The target is a DUF7112 family protein.

Target sequence: MADRIASDAPAVASHRTHLVRSGGTRLPALAVPDAAALAAGDRIRLVLDGDVCHARVEGGADGPVIRGAYDTGGDLAVIDGRDDSVAPADVPNRLVEWCRAADRERGDAVELDELDPGFHYGLRAPGERAVYDILDRPDTGLRDIARDLDG

Starting minibinder sequence: MSKEEEVKEIYRRLRKVRKKLKKFPSKLVPRLEDATVWNLQMFLDKGNDSYLEDAKLYIKVLEKLEREYRKKKKEGGVKELKEELDRKVR

All structures and binding effects here are computed rather than measured, so they may be mistaken.

True or false: R15->I, in the binder's first helix, strengthens binding to the target. False; predicted binding gets weaker. Arginine forms salt bridges with the target's D75 and D83, hydrogen bonds to its G74 backbone and rests against V86. Isoleucine, shorter and uncharged, only grazes D83 and S85, and the binder's K8 also loses its salt bridge to target D84. This acidic patch seems to want a long, positive side chain.

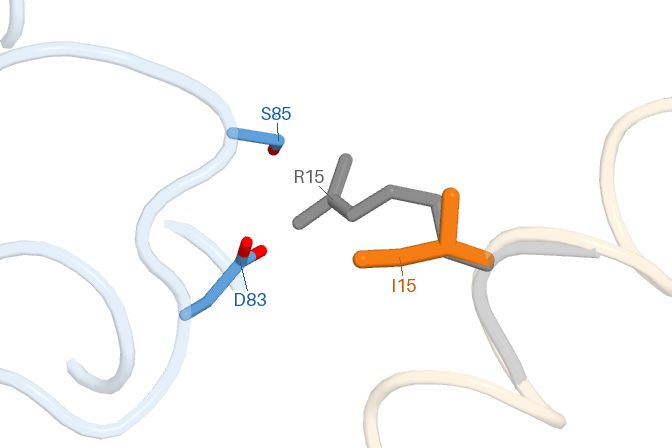
R15->I near target D83 and S85, with the old binder laid onto the new pose, the old side chain in gray, the new one in orange and target residues in blue. Each close-up shows one of several predicted models, with close polar atoms joined by dashes; the text goes by what most predictions agree on, which may be fewer bonds.

Is there any binding benefit from D45->L in the second helix? None. It's a predicted liability. The binder's aspartate pairs with two target arginines, R43 and R82, whose charges leucine cannot balance. The mutant can't be placed on the target with confidence, so blaming those lost pairs is an inference.

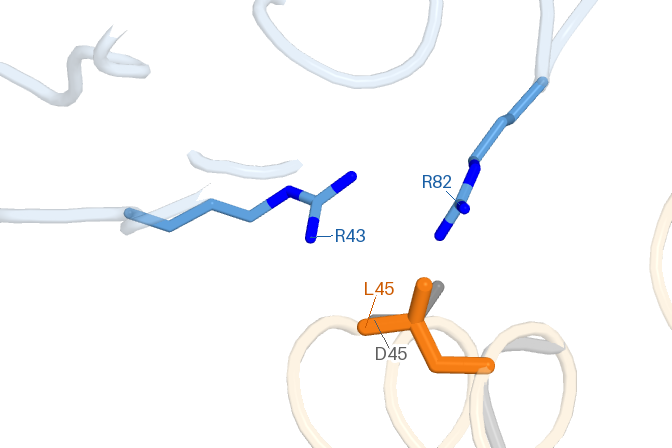
D45->L beside target R43 and R82, with the mutant laid onto the earlier design's pose.

Does the D45->E mutant weaken or strengthen the binder's association with the target? It is predicted to weaken it. Glutamate keeps the charge but adds a carbon, and it merely brushes target G41 instead of bridging R43 and R82. Taken with the leucine result, this suggests that the position needs both a negative charge and aspartate's shorter reach.

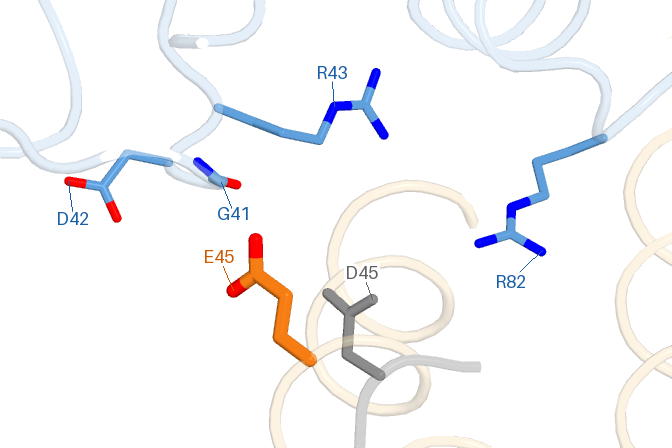
D45->E with target G41, D42, R43 and R82.

What's L28->F, in the second helix, likely to do to binding? Likely nothing, according to the prediction. Leucine touches target I145, while the larger ring also reaches L142 and L149. Meanwhile the binder's K8 and K88 lose salt bridges to target D84 and D148, which may offset the added hydrophobic contact. Leucine stays.

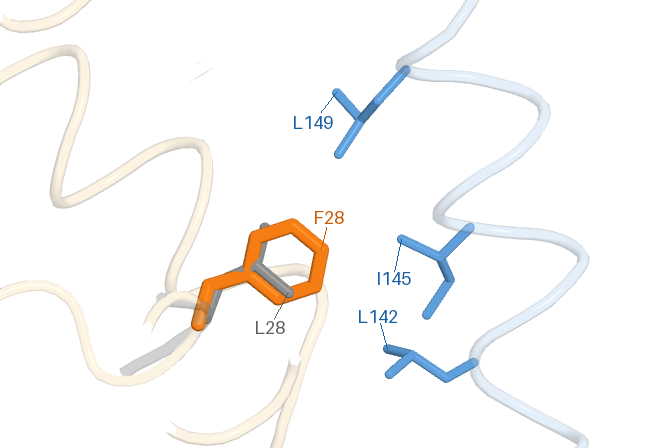
L28->F with target L142, I145 and L149.

Does V61->R, in the third helix, make this binder stickier? No, it is modelled as less sticky. Valine nestles against A146, L149 and D150 on a target helix. Arginine could in principle pair with D150, but no reliable arrangement of the complex emerges. A long, charged side chain may simply fit poorly in this compact, largely nonpolar spot.

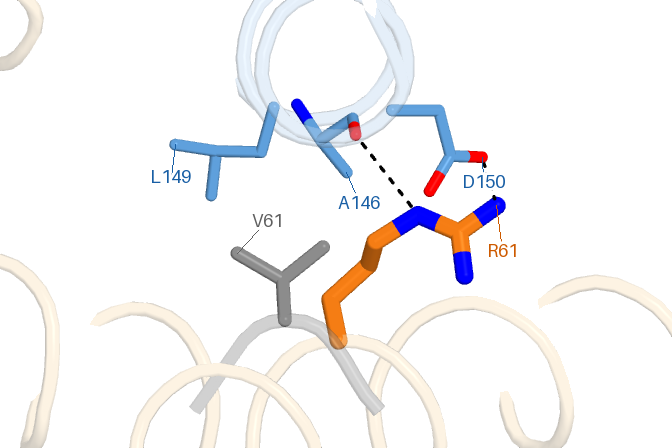
V61->R with target A146, L149 and D150.

Do D34->S and D54->N together leave the target bound more firmly than the starting design does? No, less firmly, by prediction. The binder's D34, in the second helix, pairs with target R45. Its D54, in the third, pairs with target R143 but also lies near the like-charged D139. Neutral replacements probably sacrifice more attraction than they relieve repulsion, though the mutant's placement is uncertain and neither mutation can be blamed alone.

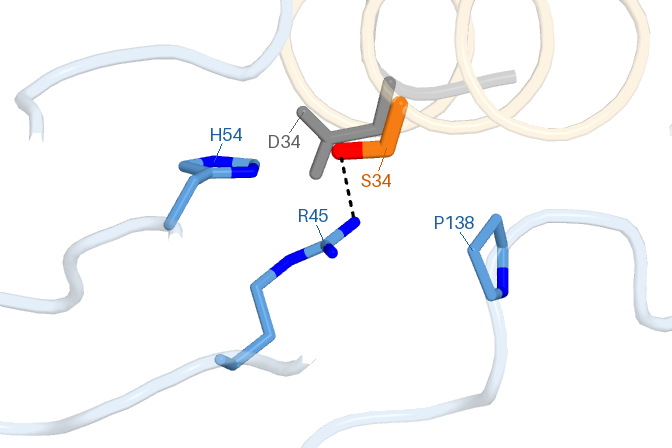
D34->S with target R45, H54 and P138.

True or false: Q41->H, in the second helix, strengthens binding. True, predicted binding improves. Glutamine leans on target R43. Histidine keeps that contact, adds one with A77 and hydrogen bonds to R82. Its compact polar ring apparently suits a site offering both packing and hydrogen bonding, even though the binder's K88 loses its bridge to target D148. This mutant becomes the working design.

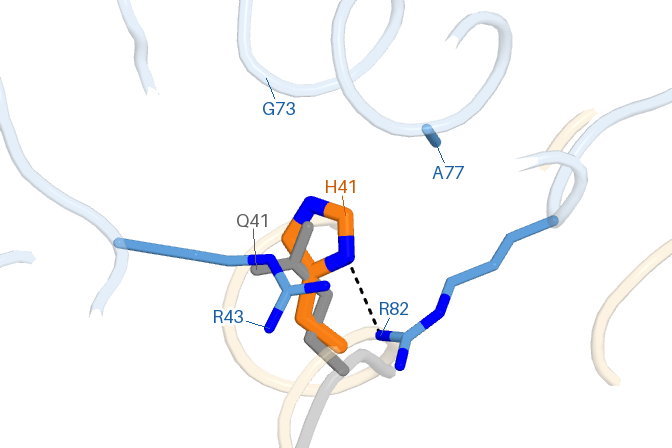
Q41->H with target R43, G73, A77 and R82.

Any binding benefit from K8->M in the first helix? None. It's predicted to be a major liability. Lysine forms a salt bridge with target D84, whereas methionine lies against target R82, and the binder's D45 loses its own bridge to that arginine. Giving up two charge pairs for one packing contact could explain the size of the drop.

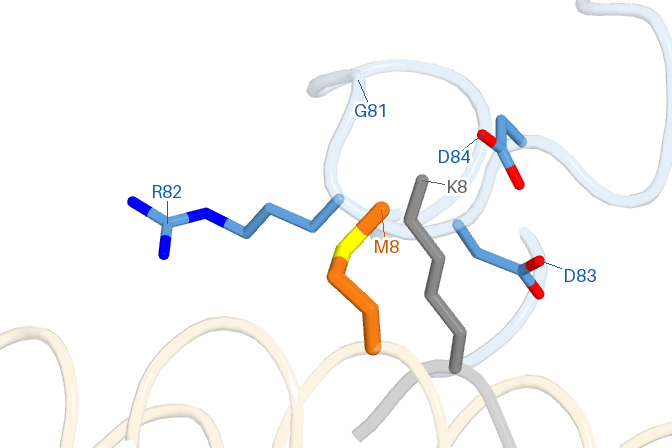
K8->M with target G81, R82, D83 and D84.

Does R31->I, in the second helix, weaken or strengthen the association? It weakens the computed association. Arginine pairs with target D136 and hydrogen bonds to the T140 backbone, while isoleucine offers only a nonpolar contact with L142. The binder's Y58 also loses a hydrogen bond to target D139. The polar links seem worth more, even with binder D54 no longer close to that aspartate's like charge.

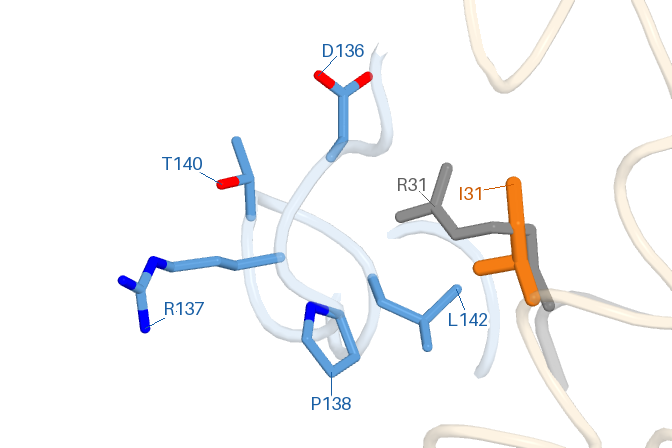
R31->I with target D136, P138, T140 and L142.

What's L28->N likely to do to binding? The prediction is that it diminishes it. Leucine sits against target I145, but asparagine finds no lasting partner. The binder's K88 also leaves I145, although its V89 picks up a contact there. Since phenylalanine is tolerated at position 28, hydrophobic character probably matters more than exact shape.

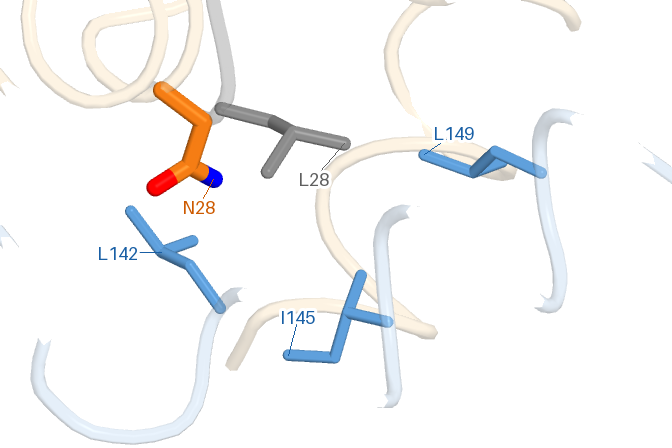
L28->N with target L142, I145 and L149.

Does Y11->F, in the first helix, make the binder stickier? Yes, it is expected to be stickier. Both rings lie against target A77, R82 and D83, so the hydroxyl looks dispensable. The gain may come from the neighbours: binder R12 now pairs with target D84 and touches S85, while binder R15 trades a hydrogen bond with S85 for one with the target's G74 backbone. F11 joins H41 in the working design.

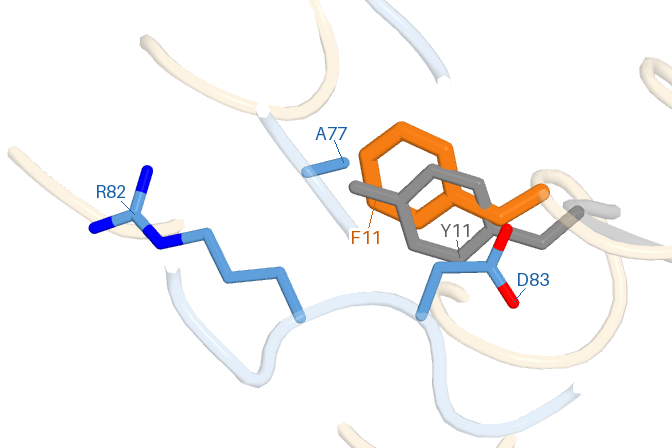
Y11->F with target A77, R82 and D83.

Does K60->R, in the third helix, leave the target bound more firmly than the working design does? No, about as firmly, as modelled. Either side chain forms a salt bridge with target D150, though arginine lacks lysine's additional packing there. The two positive residues appear interchangeable in this role, and the working design keeps lysine.

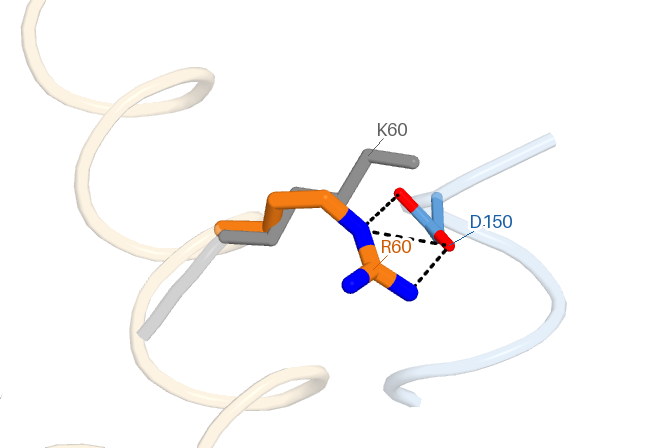
K60->R with target D150.

True or false: H41->S strengthens binding. False; predicted binding gets much weaker. Histidine hydrogen bonds to target R43 and R82 and presses against R43 and A77. Serine still touches R43 and has a backbone hydrogen bond with R82, but loses A77 and the hydrogen bond to R43. The binder's R12 and R15 shed contacts too. With glutamine also scoring below histidine, the ring's shape looks important here.

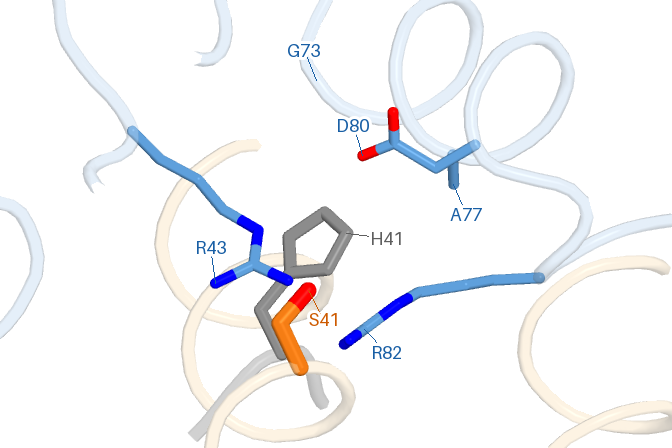
H41->S with target R43, G73, A77, D80 and R82.

Any binding benefit from combining E33->I and M42->E in the second helix? Yes, a predicted benefit. Position 33 makes no consistent contact with the target before or after. Neither does M42, but glutamate in its place forms a salt bridge with target R43. That new pair is a plausible explanation, although neither mutation is tested alone. Both enter the working design.

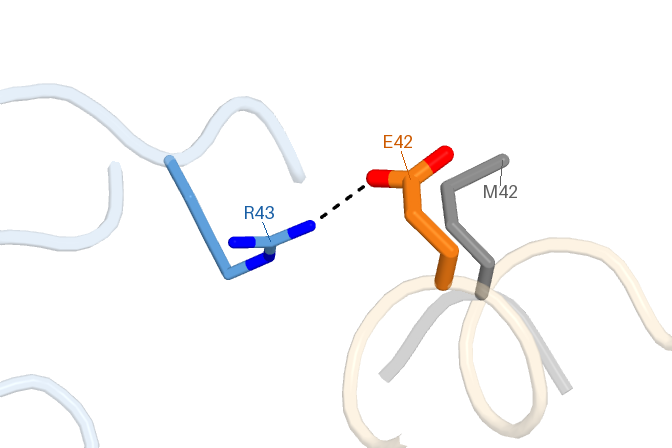
M42->E with target R43.

Does the R15->M mutant weaken or strengthen the association? It is predicted to weaken it sharply. In the working design, arginine pairs with target D83, hydrogen bonds to S85 and touches V86. Methionine only skims D83 and S85, and the binder's K8, R31 and H41 each lose some packing. Flexible methionine and branched isoleucine both fall short, which points to a need for arginine's charged, hydrogen-bonding tip.

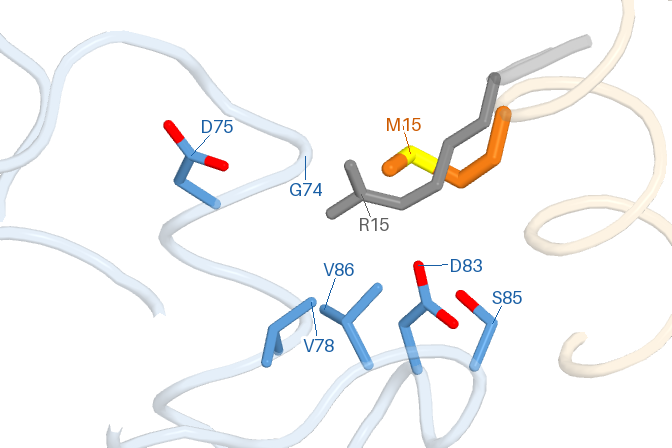
R15->M with target G74, D75, D83, S85 and V86.

What's K23->G, in a binder loop, likely to do to binding? Likely nothing, as the computed outcome is about the same. Neither lysine nor glycine stays in touch with the target, and the contacts that shift around the binder's R31, D54 and Y58 seem to have little net effect. The working design retains K23.

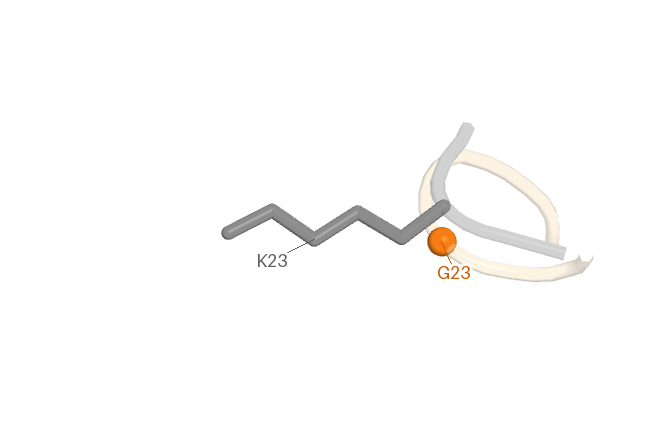
K23->G, with no target residue near enough to be drawn.

Does V37->A, in the second helix, make the binder stickier? Yes, it is predicted to be stickier. Both side chains sit against target G73, so that contact alone doesn't explain the gain. Alanine's smaller size may let the surfaces settle closer, since the binder's F11, R18 and L32 gain contacts with target G74, T72 and L142, respectively. The mutation is kept.

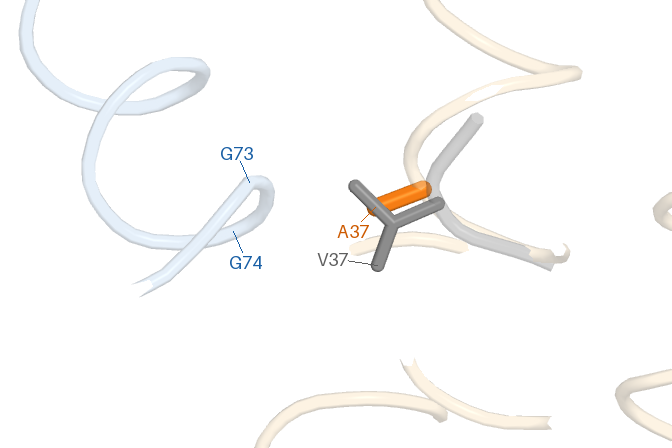
V37->A with target G73 and G74.

The best design overall carries Y11->F, E33->I, V37->A, Q41->H and M42->E. It is predicted to bind far better than the starting design, and its interface is modelled with confidence.

Final sequence: MSKEEEVKEIFRRLRKVRKKLKKFPSKLVPRLIDATAWNLHEFLDKGNDSYLEDAKLYIKVLEKLEREYRKKKKEGGVKELKEELDRKVR

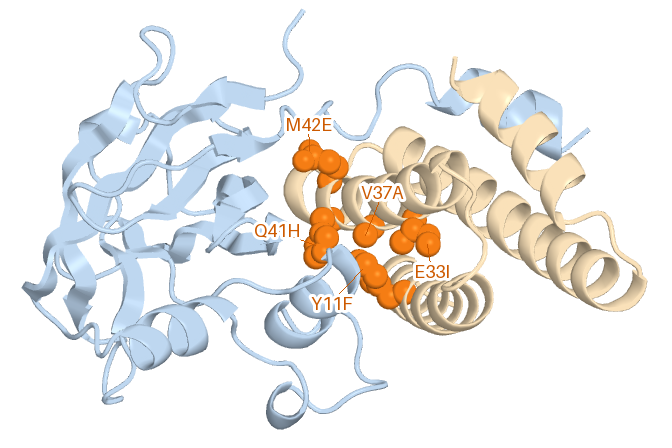
The whole final complex, with the target in pale blue, the binder in pale orange and side chains that differ from the start as orange spheres.

So what does this target want from a binder? The predictions favor matching charges across two neighbouring patches. The target's acidic D75, D83 and D84 call for long, positive side chains on the binder's first helix, notably K8 and R15, with R12 alongside. Its basic R43, R45, R56 and R82 call for acids on the second helix, namely D45, where even glutamate falls short, and probably D34 and E42, which are tested only in double mutants.

Between those patches, the predictions favor a close fit: histidine at binder position 41 to pack and hydrogen bond, phenylalanine at 11, and a small alanine at 37 facing target G73. Toward the target's helix from L142 to D150, they favor a hydrophobic residue at binder position 28, a compact valine at 61 and an arginine at 31 to reach the adjoining loop. Either lysine or arginine serves at 60.

The changes to avoid, on these predictions, are replacing the binder's charged residues at 8, 15, 31 or 45 with hydrophobic ones, shrinking H41 to serine, and putting polar or bulky charged side chains at the nonpolar contacts made by 28 and 61.